# Side-chain replacements in a minibinder against a bacterial L,D-transpeptidase domain protein

## The starting complex

The starting design was a helical minibinder of 72 residues that laid its first two helices against the strands and loops of a bacterial L,D-TPase catalytic domain-containing protein. All structures and binding effects described here were computed rather than measured, and may be mistaken.

Target sequence: MVAIGSLCTIRMQAPVRVVARMRKTWFLLFLWIMFGLSPLAAEETPDIEIWLRERVGRFGDYEFPIIGGSAEYPTPVGAFQVEWKSRLWWSKQWNAPMPYAVFFYGGAAIHEGSLSSHSHGCVRVPASAARYIYNLAREKQTRVFVYP

Starting binder: QPEEEELAEDIRRWFENLLEQVEEEGADSPEVQENMRFIARMFYEMLQENPELLENDPFFQEILEFFQEFAQ

A model of the two together, with the target as the first chain:
Amino acid sequence: MVAIGSLCTIRMQAPVRVVARMRKTWFLLFLWIMFGLSPLAAEETPDIEIWLRERVGRFGDYEFPIIGGSAEYPTPVGAFQVEWKSRLWWSKQWNAPMPYAVFFYGGAAIHEGSLSSHSHGCVRVPASAARYIYNLAREKQTRVFVYP
Amino acid sequence: QPEEEELAEDIRRWFENLLEQVEEEGADSPEVQENMRFIARMFYEMLQENPELLENDPFFQEILEFFQEFAQ
């Protein structure tokens, strides 16, 4: 049997007390769900992986070309962590812009730059890769692995 | 808005460093000219995305005029 009450009748019968009571219990359940899904359970970012010889980087499923430092100014090899980021960094040492800079070891960073020649130790990537890495990497959390 | 204010300060700092490089190396330096072209491109792209920067801060009008003179 179809519902007996018409839709018009339902609109005239909601007392304020009932609504307030339901909202309190729903609010408590909402807080429990939000607290149970707290930032402590949040997923970590993927790792940033750099292969200097192959001139390839990867961040999650995203692969991109790179160029690292010269033999005189080698890119540090090892396991690191993103230290800090700057959208528009200026290197006083090299007197040059470093857009979308993601610093992982001392002065070494991943940033947008030309892939036509070796750097002074930074990892240069194309503009789209630099923006992607900058936007998703998290300071003091995202790991950076640099392979020879 | 906070994102626009942060971007505006970043652009100001970048431009100040470029001007310092011009003073140190001269405007005809190949490195200065390359940096000028790169920074000009980034500045125009940022203005296209955030046109209110030009209206709200006369410093960005000065930057625009600087790059128009450089292009000549």
């Amino acid at each position: 049997m179809v519902a007996i009450g018409s839709l018009c009748t339902i609109r005239m019968q909601a007392p304020v007390r009932v609504v307030a009571r339901m909202r309190k219990t729903w609010f408590l359940l909402f807080l429990w769900i939000m607290f149970g899904l707290s930032p402590l359970a949040a997923e970590e970012t993927p790792d940033i992986e750099i292969w200097l010889r192959e001139r390839v980087g990867r961040f999650g499923d995203y692969e991109f070309p790179i160029i690292g430092g010269s033999a005189e100014y080698p890119t540090p090899v090892g396991a690191f962590q993103v230290e800090w980021k700057s959208r528009l960094w200026w290197s006083k040492q090299w007197n040059a812009p470093m857009p979308y800079a993601v610093f992982f070891y001392g002065g070494a960073a991943i940033h947008e730059g030309s892939l036509s020649s070796h750097s002074h130790g930074c990892v240069r990537v194309p503009a789209s890769a630099a923006r992607y890495i900058y936007n998703l990497a998290r300071e003091k959390q995202t790991r950076v692995f640099v392979y020879p | 808005q906070p994102e626009e204010e942060e971007l505006a300060e970043d652009i100001r700092r970048w431009f100040e460093n470029l001007l310092e490089q011009v003073e140190e190396e001269g405007a005809d330096s190949p490195e200065v000219q390359e940096n000028m072209r790169f920074i000009a491109r980034m500045f125009y792209e940022m203005l296209q995305e955030n046109p209110e920067l030009l209206e709200n801060d006369p410093f960005f009008q000065e930057i625009l005029e600087f790059f128009q003179e450089f292009a000549q």

On binder helix 1, Trp14 lay against the target's Leu88, Trp90, Pro97 and Pro99. Gln21, and Asn35 of helix 2, hydrogen-bonded to the backbone of the target's Asn95. Further along helix 2, Phe38 covered the two prolines and Arg41 formed a salt bridge with the target's Glu112.

Each mutant was made from, and compared with, the best design so far, termed the incumbent. Throughout, residues numbered up to 72 belong to the binder, and those from 87 upward to the target.

## The proline patch and its surroundings

In simulations of the complex, the F38T mutant was predicted to bind more favorably than the starting design, and it became the incumbent. Phe38 had touched Pro97, Pro99 and Glu112, whereas threonine touched only the prolines. Met42 now reached Arg87 and Leu88, and Glu45 hydrogen-bonded to Tyr100, although helix 1 lost some packing. The smaller side chain may have let helix 2 settle closer.

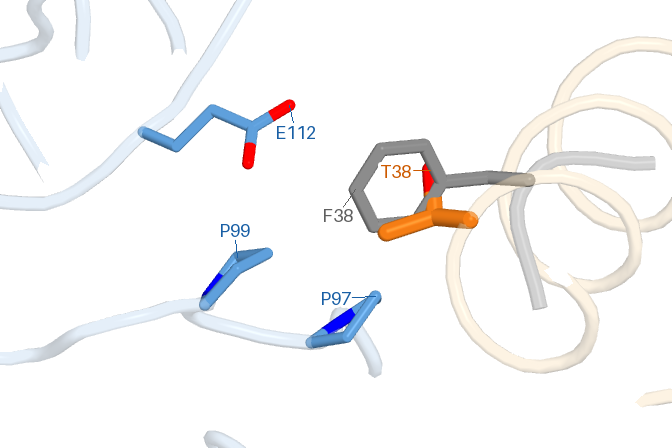
F38T beside Pro97, Pro99 and Glu112, with the old side chain in gray, the new one in orange and target residues in blue. Dashes in these pictures mark polar contacts in a single prediction; the text counts only contacts that most of the models share.

Our calculations indicated that N17W with L18W strongly disfavored complex formation. Both helix 1 residues had rested on Trp90, and Asn17 had also hydrogen-bonded to Lys92. The mutant could not be placed reliably on the target, perhaps because two adjacent indole rings crowded this surface.

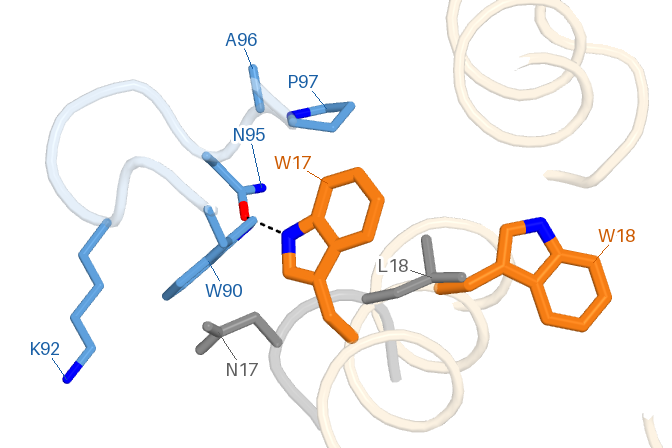
N17W and L18W with Trp90, Lys92, Asn95, Ala96 and Pro97.

R13E with F70H was flagged as a possible gain in predicted affinity, and both replacements were kept. Neither position, on helices 1 and 4 respectively, touched the target consistently before or after, so the contacts did not explain the gain.

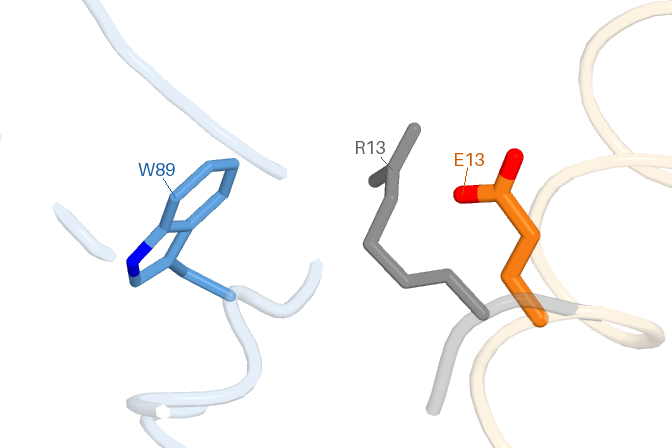
R13E shown with Trp89.

## Helix 2 and the neighboring face of helix 1

Grafting M42L and M46V onto the incumbent greatly loosened its predicted grip. Met42 had spanned Arg87, Leu88, Pro99 and Tyr100, but leucine reached only Pro99. Valine lost the contact that Met46 had made with Arg87. Long, flexible methionines probably followed this surface better than shorter, branched side chains.

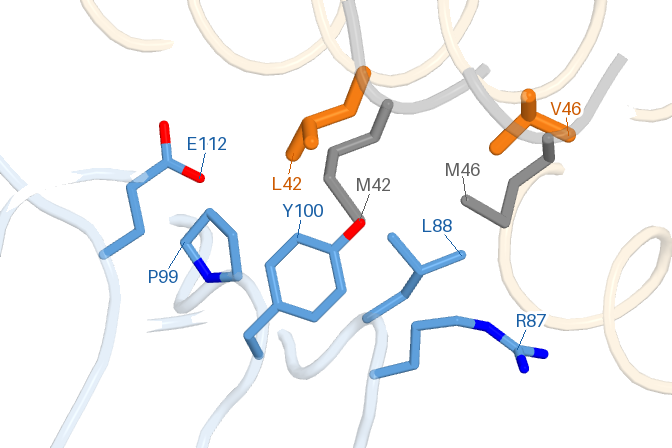
M42L and M46V with Arg87, Leu88, Pro99, Tyr100 and Glu112.

The computed effect of N17K with T38I on binding was a reduction. Lys17 stayed against Trp90 but gave up the hydrogen bond to Lys92, and Ile38 touched the same prolines as threonine. The lost bond or the extra bulk at position 38 could have contributed, but the two were not separated.

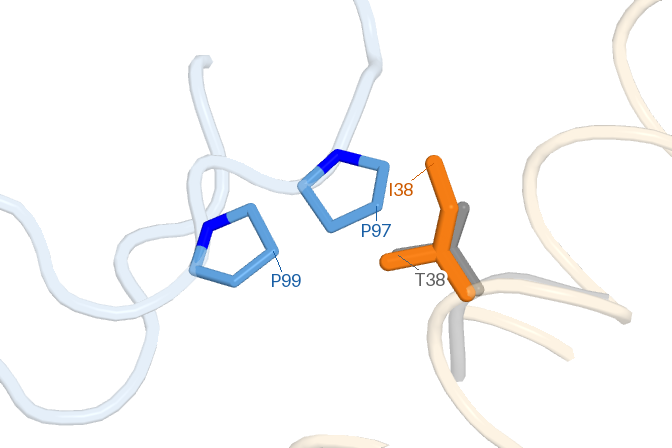
T38I beside Pro97 and Pro99.

In simulations, the mutant carrying E31D and R41Q was predicted to bind less favorably than the incumbent. Position 31 made no lasting contact in either form. Neutral Gln41 could not maintain the salt bridge from Arg41 to Glu112, the likelier source of the loss.

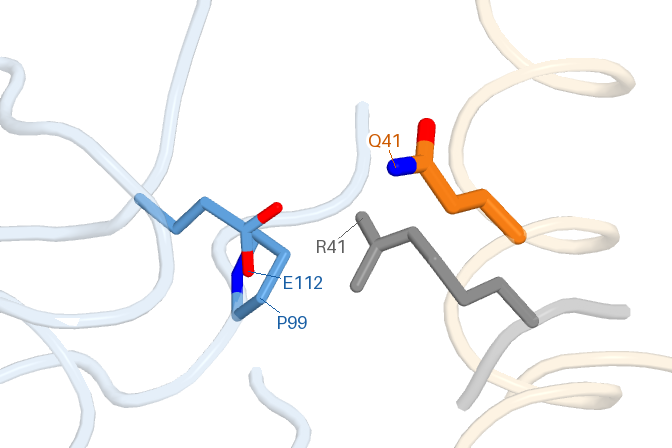
R41Q with Pro99 and Glu112.

## Around Asn95 and Leu88

Calculations indicated that N35E with I39V strongly disfavored association. Glu35 lay against Ala96 and Pro97 but lost the backbone hydrogen bond to Asn95; unlike an amide, a carboxylate has no hydrogen to donate. Val39 retained Pro97 but fell short of Leu88 and Trp90, which isoleucine had reached. The pairing left their shares of the loss unresolved.

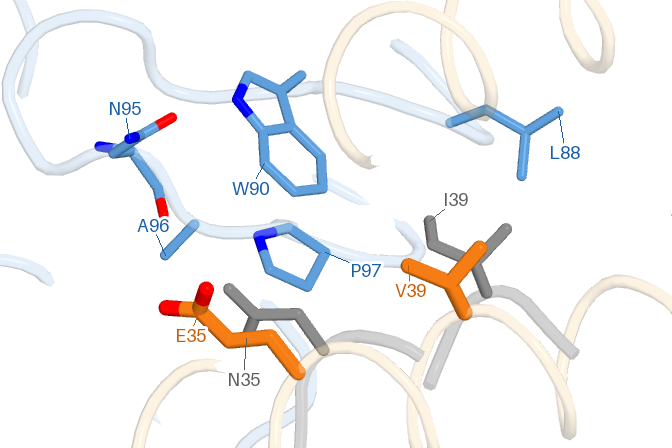
N35E and I39V with Leu88, Trp90, Asn95, Ala96 and Pro97.

Q21V with N35M was flagged as a possible loss of predicted affinity. Both original amides had hydrogen-bonded to the Asn95 backbone. Val21 instead touched Trp90, and Met35 lay across Trp90, Ala96 and Pro97, while Thr38 left the prolines. The added nonpolar contact apparently did not make up for what was lost.

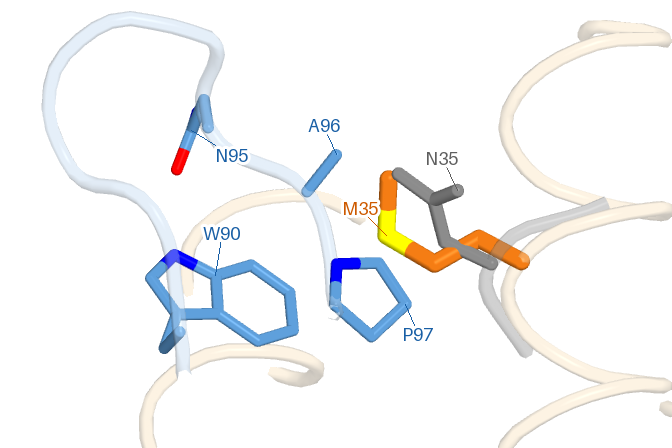
N35M with Trp90, Asn95, Ala96 and Pro97.

Adding W14F, E20W, Q21V and I39Y to the incumbent sharply weakened its modelled hold. Trp14 had touched Leu88, Glu20 had grazed Lys92, Gln21 had bonded to Asn95, and Ile39 had sat against Leu88, Trp90 and Pro97. No dependable binding arrangement emerged, so the loss could not be traced to one replacement.

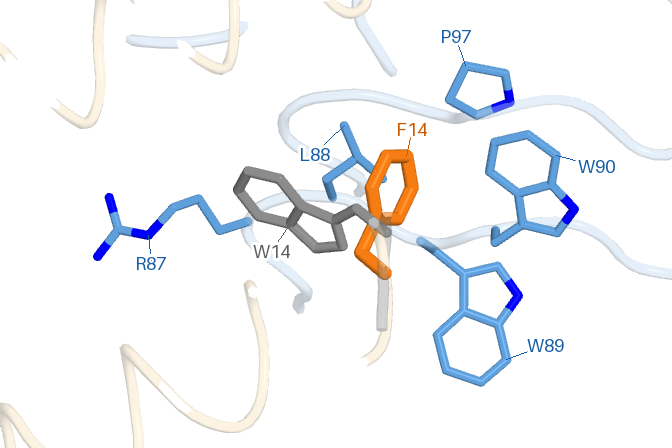
W14F with Arg87, Leu88, Trp89, Trp90 and Pro97, the mutant being laid onto the earlier design's pose.

The predicted effect of I11M, I39V, Q48E and N50Y together was an improvement, and all four were carried forward. Met11 reached Leu88, which Ile11 had not, and Leu7 and Asp10 also closed onto that residue. Val39 again touched only Pro97, while positions 48 and 50 stayed out of contact. Helix 1 may have taken over the covering of Leu88, which would explain why valine was tolerated here.

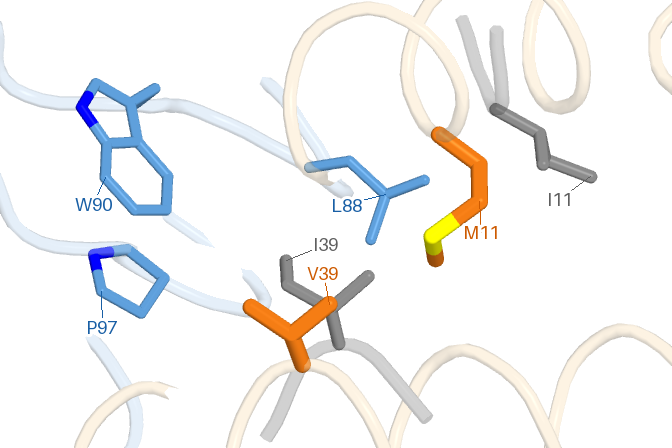
I39V and I11M with Leu88, Trp90 and Pro97.

## Helix 1 along Arg87 to Trp90

In simulations, the mutant with E13G and L18H was predicted to bind less favorably than the incumbent. Position 13 remained out of contact, and His18 rested on Trp90, which leucine had only brushed. The contacts offered no explanation, although glycine tends to destabilize helices.

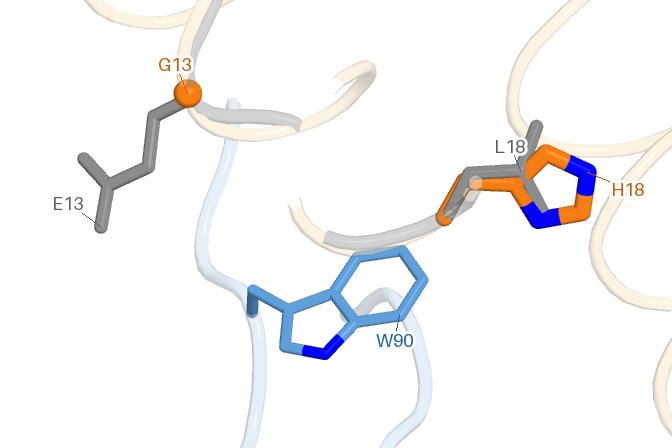
L18H and E13G with Trp90, the old binder being laid onto the new pose.

Our calculations indicated that L7K, E13A, Q21L and R41K together greatly disfavored complex formation. Leu7 had lain against Arg87 and Leu88, Gln21 had bonded to Asn95, and Arg41 had paired with Glu112; Glu13 had no steady partner. The mutant's position on the target was too uncertain to interpret, possibly because several anchors changed at once.

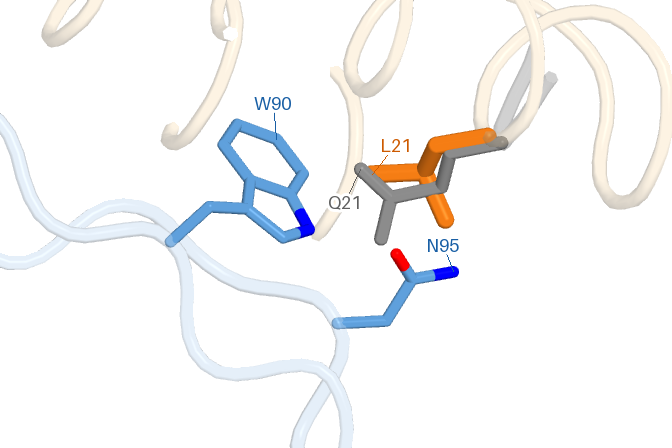
Q21L with Trp90 and Asn95.

W14Y with E34S was flagged as probably neutral for predicted affinity, and the incumbent stood. Tyrosine kept the packing on Leu88, Trp89, Trp90 and Pro97 and the hydrogen bond to the Trp89 backbone. It lost Met98, Pro99 and the bond to Leu88, while Ser34 gave up a marginal contact with Ser114. An aromatic ring bearing a hydrogen-bond donor seemed to do most of tryptophan's work.

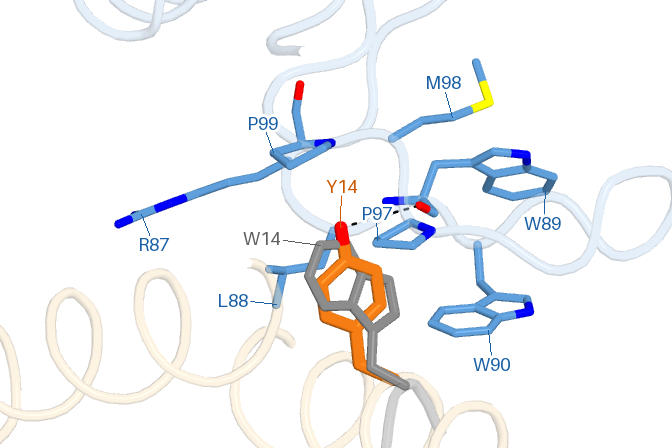
W14Y with Arg87, Leu88, Trp89, Trp90, Pro97, Met98 and Pro99.

Grafting N17R onto the incumbent left its predicted grip about the same, and it was not kept. Like asparagine, arginine lay on Trp90, but it also reached Lys92. The extra packing may have been offset by repulsion between the positive charges.

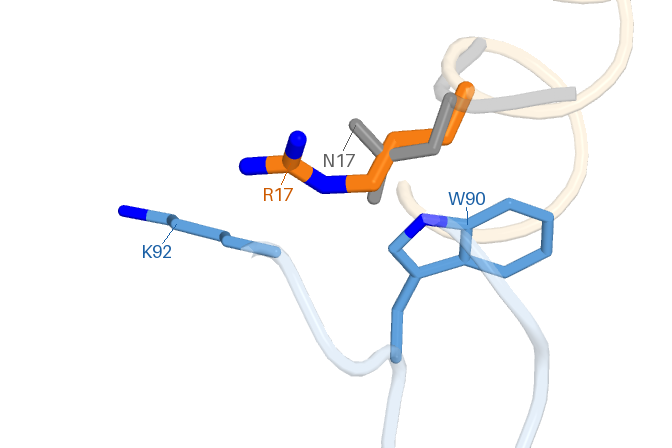
N17R beside Trp90 and Lys92.

## The Asn95 loop and the charged rim

The computed effect of E3D, L18I, N35Y and V39A on binding was a large reduction. Tyr35 abandoned the Asn95 backbone for Leu88 and Trp90, Ala39 left Pro97, and Ile18 lost a faint contact with Trp90; position 3 touched nothing. The binder shifted, taking Leu7 and Asp10 off Leu88. A bulky ring at position 35 beside a smaller residue at 39 may have forced the move.

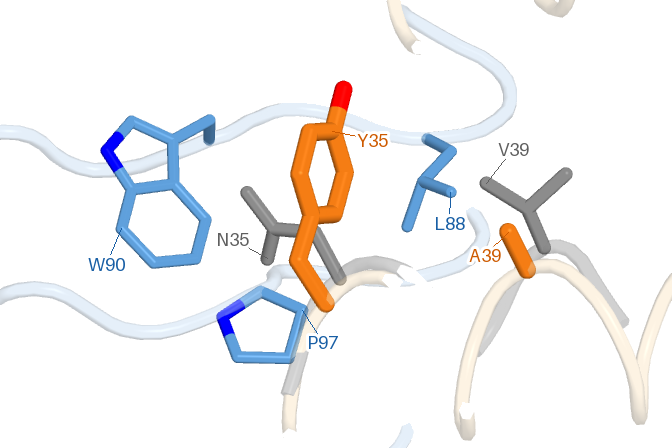
N35Y and V39A with Leu88, Trp90 and Pro97, the old binder being laid onto the new pose.

In simulations, the mutant with L7T and N35D was predicted to bind less favorably than the incumbent. Thr7 lost Arg87 and only skimmed Leu88. Asp35, although shaped like asparagine, kept only Pro97 and lost the bond to Asn95, again suggesting a need for a donor there.

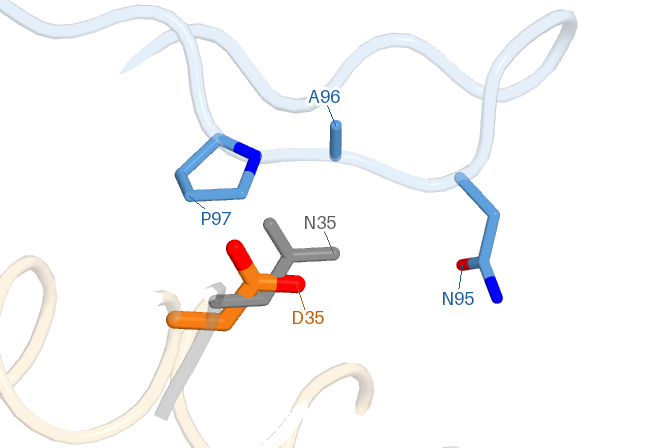
N35D with Asn95, Ala96 and Pro97.

Calculations indicated that E4M with E24K favored complex formation, and this mutant became the incumbent. Neither new helix 1 residue touched the target consistently, and Glu24 had merely grazed Asn95. The contacts did not account for the gain, although the acidic binder did become less negative.

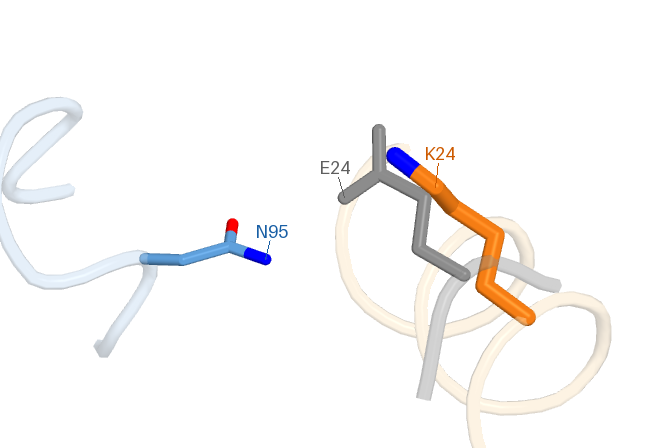
E24K shown with Asn95.

N35D, T38V, R41K and E45D together were flagged as a large possible loss of predicted affinity. Asp35 again lost the Asn95 bond, while Val38 kept both prolines. Lys41 failed to pair with Glu112 and lay near the like charge of Arg131. Glu45 had formed salt bridges with Arg87 and Arg131 and a hydrogen bond with Tyr100, none of which the shorter aspartate retained. Conserving charge was apparently not enough without matching reach.

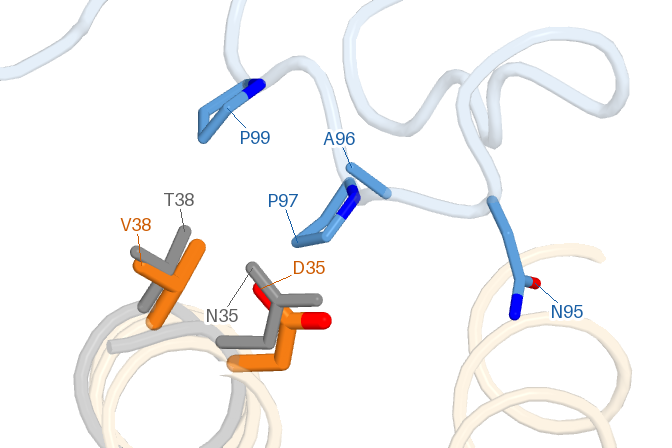
N35D and T38V with Asn95, Ala96, Pro97 and Pro99.

## The complete interface

The best design carried E4M, I11M, R13E, E24K, F38T, I39V, Q48E, N50Y and F70H. It was predicted to bind far better than the starting design, through a confidently modelled interface.

Final binder: QPEMEELAEDMREWFENLLEQVEKEGADSPEVQENMRTVARMFYEMLEEYPELLENDPFFQEILEFFQEHAQ

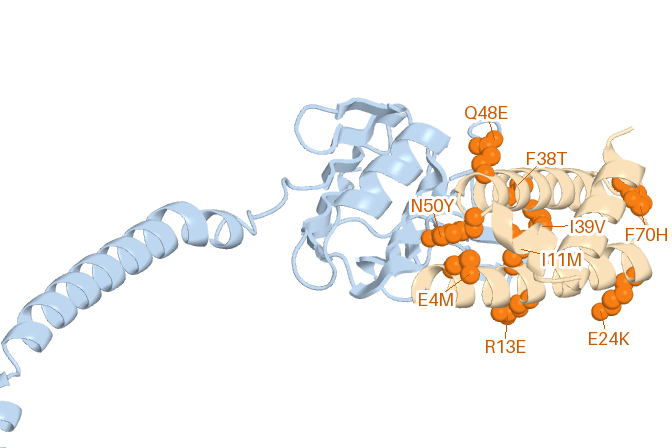
The final complex, with the target in pale blue, the binder in pale orange and side chains that differ from the start as orange spheres.

The predictions favored nonpolar cover for the target's Leu88 from the binder's Leu7, Met11 and Met42, the last also reaching Pro99 and Tyr100. At the center, they favored tryptophan at position 14, with tyrosine apparently tolerated. Over the target's prolines, threonine at 38 was preferred to phenylalanine, the only gain isolated to a single replacement.

Around this core, they favored amides at 21 and 35 for the Asn95 backbone, arginine at 41 for Glu112, and glutamate at 45 for Arg87, Tyr100 and Arg131. Glu49 also paired with Arg87 in the final model.

The changes to avoid were inferred mostly from combined replacements. The predictions disfavored paired tryptophans at 17 and 18, shorter branched residues at 42 and 46, any tested departure from Asn35, and shorter side chains at 41 and 45, even those of the same charge.